The target is the ubiquitin-like modifier HUB1: MQLWIYKAAMIEIVCNDRLGKKVRVKCNPDDTIRDLKLLIAAQTGTKPEKIVLKKWYTVYKDHITLDDYEIHDGMNLEMYYQ

The starting binder is an antibody Fv with a heavy chain (HC) and a light chain (LC): VH: QVQLVQSGAEVKKPGSSVKVSCKASGGSISVLPVSWVRQAPGQGLEWMGWILKLEDKTNYAQKFQGRVIITADESSNTAYMELNSLKSEDTAVYYCAKLSTIKVRYGGEDHYYQGFIWGQGTMVTVSS VL: DIVLTQTPLSLPVSLGDQASISCRSSQSLLDSDDDNHLHWYLQKPGQSPKLLIYKASNRASGVPDRFSGSGSGTDFTLKISRVEAEDLGVYFCSQTDEDPRLTFGAGTKLELK

The site on HUB1 includes an aromatic loop bearing Trp56 and Tyr57, a patch formed by Lys61, Ile64, Asp68 and Tyr69, and a stretch from Glu70 to Met75. At the start, CDR-H1 and CDR-H2 cover the patch, CDR-H3 spans from Trp56 to the Glu70 stretch, and the LC meets Tyr57. Residues labelled HC or LC belong to the binder, unlabelled ones to the target, and numbering runs sequentially along each chain. All structures and binding outcomes here are computed predictions, not measurements.

In what direction, if any, would HC E55D move binding to the target?

Result: Predicted binding stays put, and the starting design remains the running best. HC Glu55, in CDR-H2, rests against Lys61, and the shorter aspartate forms a salt bridge with it. The new ion pair brings no clear benefit, perhaps because the position already supplies a negative charge.

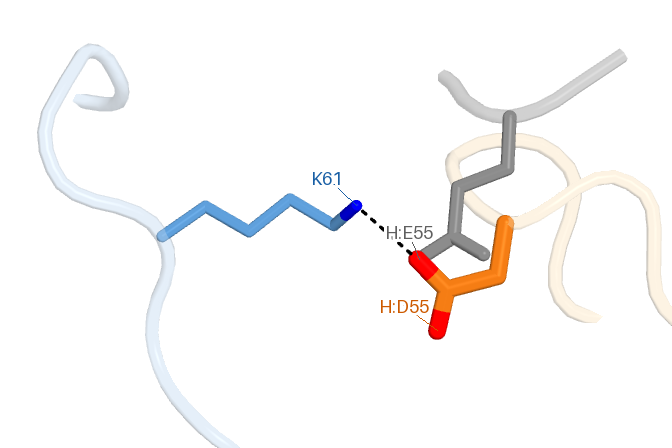
HC E55D beside target Lys61, with the old side chain gray, the new one orange and the target residue blue. These views use one predicted model apiece and draw its polar contacts as dashes; the text goes by what most predictions agree on, which may be fewer bonds.

Is the LC P100L design a stronger binder than the running best?

Result: Yes, it is predicted to be stronger, and it becomes the running best. LC Pro100, in CDR-L3, has no lasting target contact, whereas leucine packs against Tyr57. LC Lys55 also gains contact with Trp56. The likely benefit is better nonpolar cover for the aromatic loop.

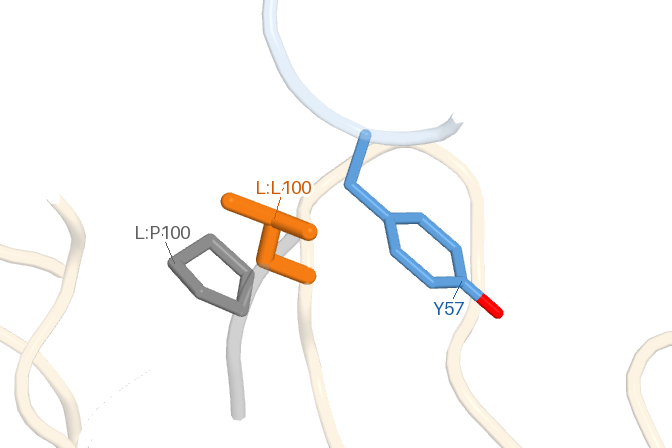
LC P100L beside target Tyr57.

Is binding preserved in the design with HC E55D/H111Y/Y113I and LC L100P?

Result: No, predicted binding is reduced. Proline at LC 100 only grazes Tyr57, and isoleucine at HC 113, in CDR-H3, gives up the tyrosine's packing against Trp56. HC Asp55 again pairs with Lys61, while HC 111 has no stable contact in either form. Uncovering the two rings probably explains the decline.

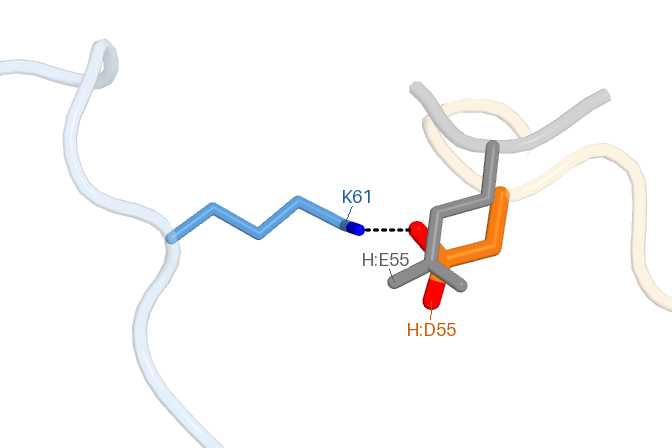
HC E55D beside target Lys61.

If built, would the design with HC E55R and LC K55R/L100N beat the running best?

Result: Probably not; it is predicted to fall far short. HC Arg55 still lies against Lys61, but now puts two positive charges together. LC Arg55, in CDR-L2, and LC Asn100 merely brush Trp56 and Tyr57, respectively, where their predecessors pack. Repulsion and lost packing may both contribute.

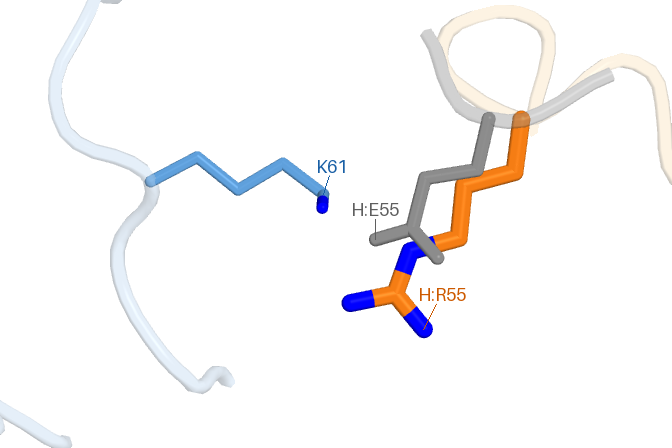
HC E55R beside target Lys61.

How does the design with HC E55D/Y106I/Y113F and LC H37D fare against the running best?

Result: It fares better in the prediction, and all four changes carry forward. In CDR-L1, LC Asp37 keeps the histidine's hydrogen bond to Tyr57 without its packing, and HC Asp55 forms a salt bridge with Lys61. Around Trp56, HC Phe113 makes only slight contact and LC Lys55 loses its packing, while HC Tyr112 moves in. HC 106 has no settled contact before or after. No single change can take the credit, and HC E55D alone is about neutral in the starting design.

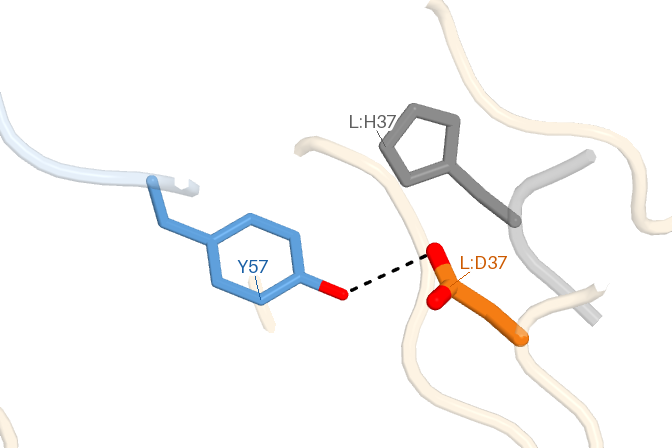
LC H37D beside target Tyr57.

Which way, if any, would LC D97P move binding?

Result: Neither way in the model, so the change is not kept. Aspartate and proline both only skim Tyr57 from this CDR-L3 position. The neighbouring LC Thr96 gains a backbone hydrogen bond to Tyr57, while HC Tyr112 loses its bond to the Asp73 backbone, and these shifts may offset each other.

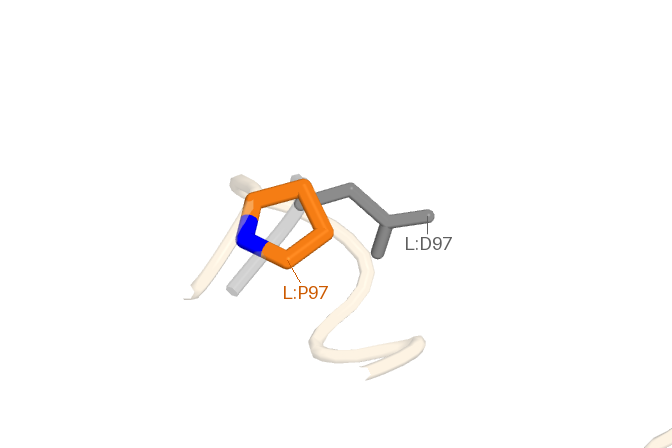
LC D97P, with no target residue near enough to be drawn.

Is the HC V31N design a stronger binder than the running best?

Result: No, it is predicted to be much weaker. HC Val31, in CDR-H1, nestles against Ile64, Asp68 and Tyr69. Asparagine still meets Ile64 and Tyr69 but loses Asp68. The large penalty for this lone change suggests that a polar amide is costly to bury against these largely nonpolar side chains.

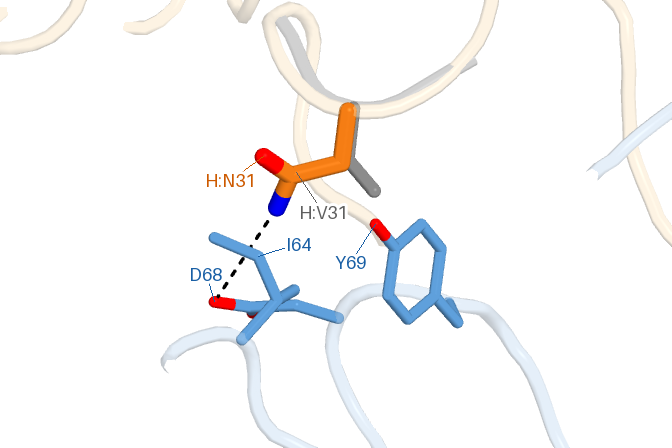
HC V31N among target Ile64, Asp68 and Tyr69.

Is binding preserved in the HC S28V/L32R/D55Q/L99R design?

Result: No, predicted binding is greatly reduced. In the running best, HC Leu32 packs against Thr58 and Glu70, HC Leu99 lies against Tyr57, HC Asp55 pairs with Lys61, and HC Ser28 grazes Asp68. The new design cannot be placed reliably on the target, so its contacts are unknown. Turning two packing leucines into long, charged arginines while removing an ion pair is a plausible cause.

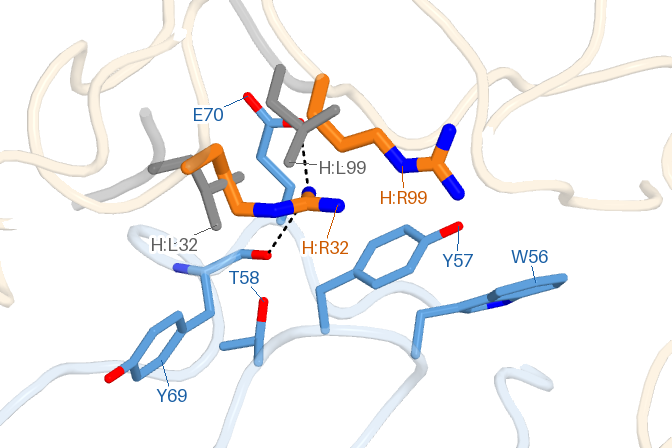
HC L32R/L99R with target Trp56, Tyr57, Thr58, Tyr69 and Glu70.

Assuming HC S28G/L54K/S100R were built, would it beat the running best?

Result: Probably not; the prediction puts it far behind. HC Leu54, in CDR-H2, touches both Lys61 and Ile64, but lysine keeps only Ile64. HC Gly28 loses a faint contact with Asp68. HC Arg100 gains a salt bridge to Glu70, yet the adjacent HC Thr101 loses its packing there and its hydrogen bond to the Glu70 backbone. The added ion pair may come at the expense of a close existing fit.

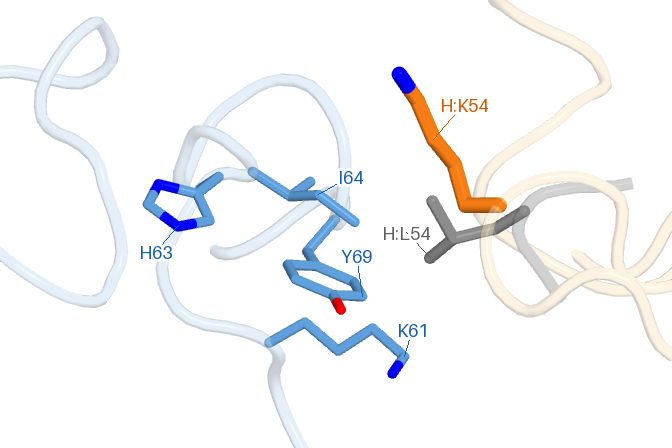
HC L54K with target Lys61, His63, Ile64 and Tyr69.

How does HC L32N/S100N/T101W/F113T fare compared with the running best?

Result: It fares much worse in the model. Tryptophan at HC 101, in CDR-H3, reaches Lys55 and Leu77 but gives up the threonine's contacts with Trp56 and His72 and part of its hydrogen bonding to Glu70. HC Asn32 loosens from Thr58 and Glu70, and HC Asn100 and HC Thr113 make only marginal contact. HC Val31 also loses Ile64 and HC Leu54 loses Lys61, suggesting that the changes together shift the wider fit.

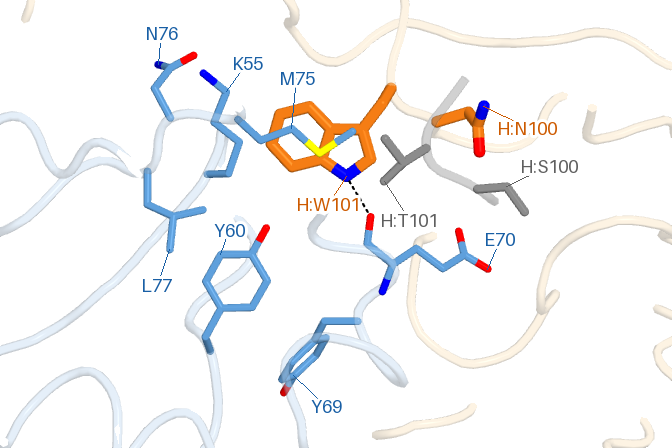
HC T101W/S100N with target residues including Lys55, Glu70, Met75 and Leu77.

In what direction, if any, would HC L52K/K103P/F113E move binding?

Result: Upward, by prediction, and this design becomes the running best. HC Phe113 only brushes Trp56, whereas glutamate forms a salt bridge with target Lys55. HC Gln114 now packs against that lysine too, and HC Leu99 and HC Phe116 close on Trp56, although HC Thr101 and HC Tyr112 shed some contacts. The new charge pair is the most visible explanation. HC 52 and HC 103 make no lasting target contact in either form, but may help by shaping their loops.

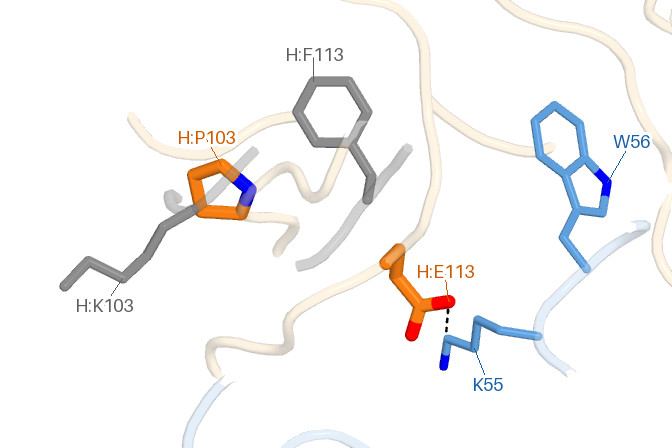
HC F113E/K103P with target Lys55 and Trp56.

Is the design with HC L32F/T101S/E113D and LC D31E a stronger binder than the running best?

Result: No, it is predicted to be far weaker. In the running best, HC Leu32 meets Tyr69, HC Thr101 bonds to Glu70, HC Glu113 pairs with Lys55, and LC Asp31 meets Tyr57. The model finds no trustworthy placement for the new design, so contacts cannot explain the drop. Each change keeps the general chemistry but alters size, and several such changes may add up to a poor fit.

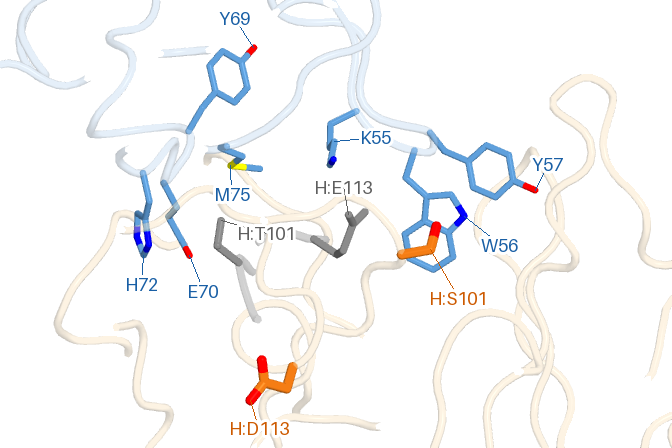
HC T101S/E113D laid onto the earlier design's pose, with target residues including Lys55, Trp56, Glu70 and His72.

Is binding preserved with HC K57E/E113I and LC L100P?

Result: No, modelled binding falls sharply. Isoleucine at HC 113 removes the salt bridge to Lys55, and proline at LC 100 leaves Tyr57. HC Gln114, HC Phe116 and LC Asp31 also lose packing along this target loop. HC 57 makes no stable contact with either charge, so a looser hold on the loop from Lys55 to Tyr57 is the likelier cause.

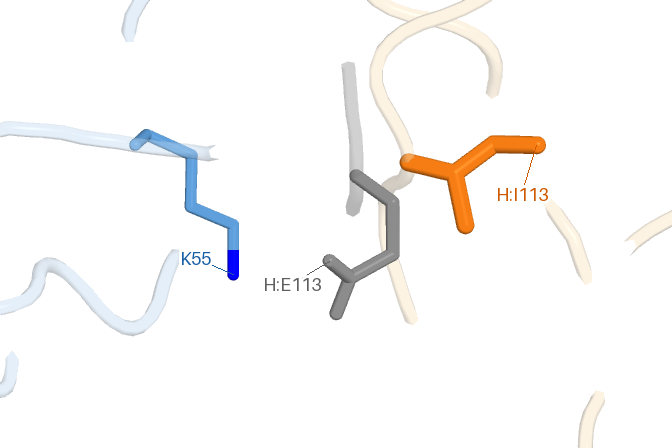
HC E113I beside target Lys55.

If built, would the design with HC Y112F and LC D33S/K55W beat the running best?

Result: Probably not; it is expected to fall short. HC Phe112 retains the packing against His72 and Met75, and LC Trp55 retains that against Trp56. LC Ser33 removes an acid from beside Glu78, but also loses the aspartate's hydrogen bond to Tyr80. Other contacts with Trp56 and Tyr57 disappear, including the bond from LC Asp37 to Trp56. These losses appear to outweigh any relief from repulsion.

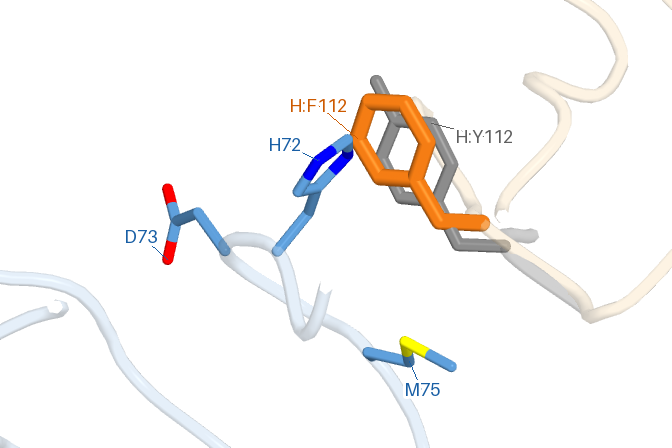
HC Y112F with target His72, Asp73 and Met75.

How does HC Y112W/E113Y/G115L fare against the running best?

Result: Its predicted binding is worse. HC Trp112 keeps His72 and Met75 and adds a hydrogen bond to the Asp73 backbone. However, HC Tyr113 trades the Lys55 salt bridge for a glancing contact with Trp56, and HC Leu115 makes no lasting contact where glycine grazes that ring. Between them, HC Gln114 loses its hold on Lys55 and Thr58. The extra bulk does not seem to replace these interactions.

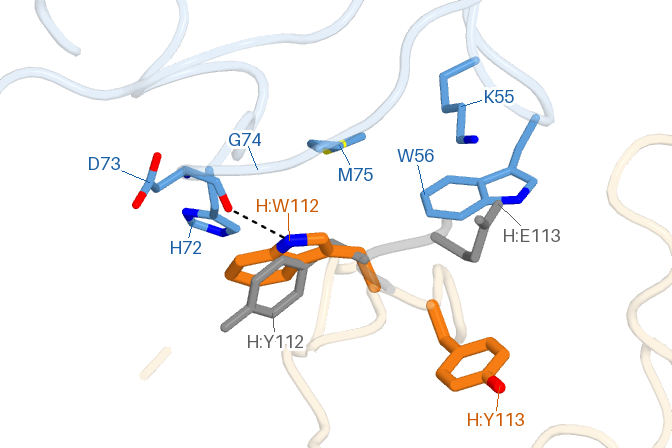
HC Y112W/E113Y with target residues including Lys55, Trp56, His72, Asp73 and Met75.

Which way, if any, would HC T101E move binding?

Result: Downward, according to the model. Glutamate keeps the hydrogen bond from its own backbone to Glu70 but loses the one threonine makes to the Glu70 backbone. It packs more widely and forms a salt bridge with Lys55, while HC Glu113 loses its bridge to that lysine. The two acids apparently compete, so a hydrogen bond is spent merely to relocate an ion pair.

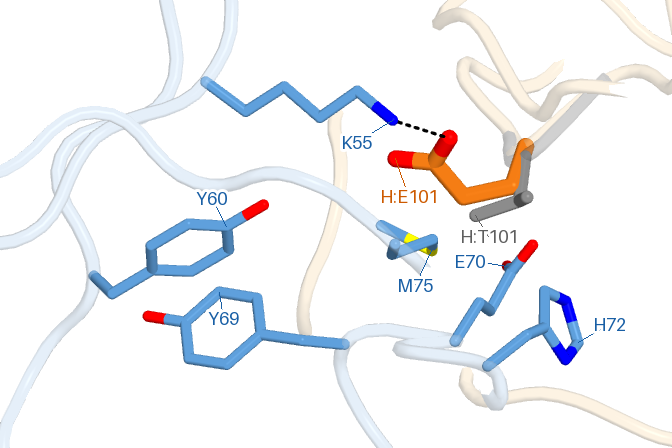
HC T101E with target residues including Lys55, Glu70, His72 and Met75.

Is the design with HC L54F and LC K55M/D97Y/E98L a stronger binder than the running best?

Result: No, its computed binding is much weaker. HC Phe54 keeps Ile64 but loses Lys61, just as lysine does at this position. LC Met55 still packs against Trp56, but LC Tyr97 loses a slight contact with Tyr57, and LC Leu98 only skims that ring where glutamate packs against it. Despite new contacts from LC Tyr54 and LC Thr96, other packing around both rings is lost. The damage is probably shared between the chains.

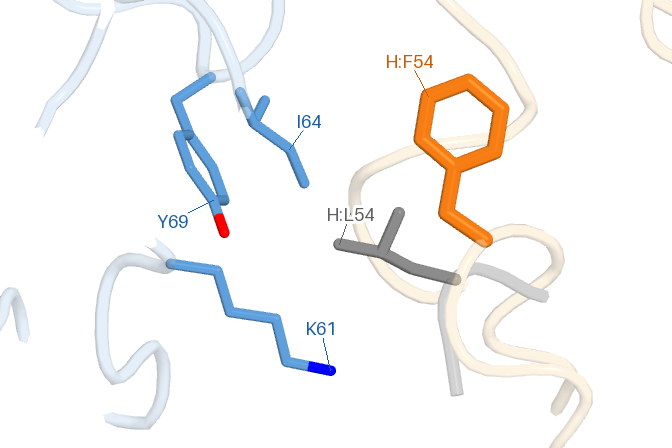
HC L54F with target Lys61, Ile64 and Tyr69.

Is binding preserved in the HC T101S design?

Result: Yes, predicted binding is essentially preserved, and the running best keeps its threonine. Serine makes the same hydrogen bonds to Glu70 and packs against it in place of His72. Set beside the glutamate result, this suggests that a small hydroxyl side chain matters more than threonine's methyl group. It also makes HC T101S alone an unlikely cause of the large drop in the earlier design containing it.

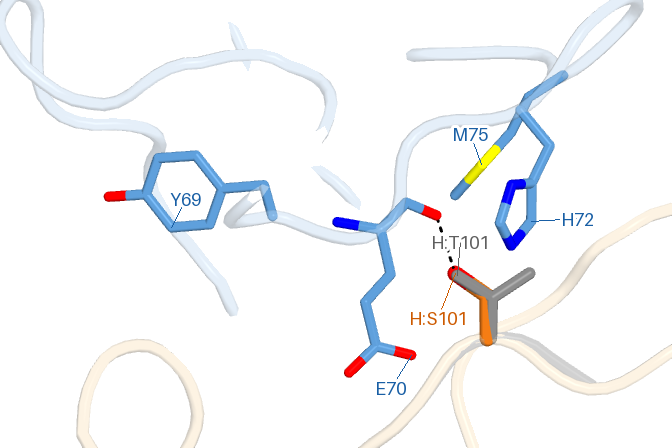
HC T101S with target Tyr69, Glu70, His72 and Met75.

The overall best design carries HC L52K/E55D/K103P/Y106I/Y113E and LC H37D/P100L. It is predicted to bind far better than the start, with a confidently modelled interface.

Its sequence is: VH: QVQLVQSGAEVKKPGSSVKVSCKASGGSISVLPVSWVRQAPGQGLEWMGWIKKLDDKTNYAQKFQGRVIITADESSNTAYMELNSLKSEDTAVYYCAKLSTIPVRIGGEDHYEQGFIWGQGTMVTVSS VL: DIVLTQTPLSLPVSLGDQASISCRSSQSLLDSDDDNDLHWYLQKPGQSPKLLIYKASNRASGVPDRFSGSGSGTDFTLKISRVEAEDLGVYFCSQTDEDLRLTFGAGTKLELK

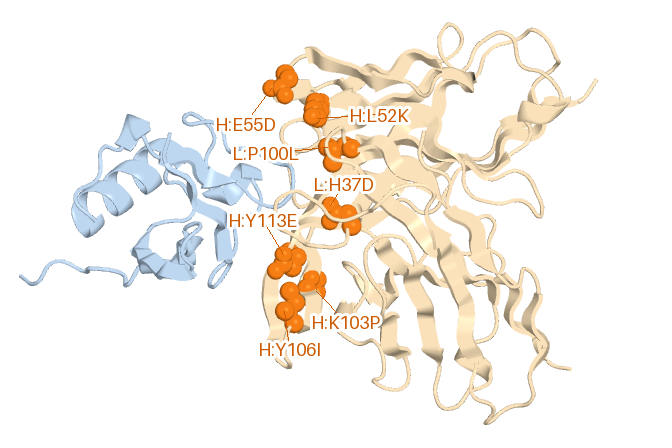
The whole final complex, with the target pale blue, the binder pale orange and the side chains that differ from the start as orange spheres.

The predictions favor a binder that encloses HUB1's Trp56 and Tyr57 with both chains. Leucine at LC 100, against Tyr57, is the one gain traced to a single change. HC Leu99, HC Gln114, HC Phe116 and LC Lys55 help surround Trp56, LC Asp31 and LC Glu98 flank Tyr57, and LC Asp37 hydrogen bonds to both. Acids suit the positions facing the target's lysines: glutamate at HC 113 for Lys55, though it is introduced only alongside other changes, and either aspartate or glutamate at HC 55 for Lys61.

On the Ile64 and Tyr69 patch, the predictions favor aliphatic side chains, most clearly valine at HC 31 and more tentatively leucine at HC 32 and HC 54. Glu70 is best served by threonine or serine at HC 101, supported by a salt bridge from HC Lys98 and a hydrogen bond from HC Ser100, while an aromatic ring at HC 112 covers His72 and Met75. The predictions argue against a polar amide at HC 31, positive charge near Lys61, large side chains at HC 100 or HC 101, a second acid competing for Lys55, and any new contact that costs the packing around Trp56 and Tyr57.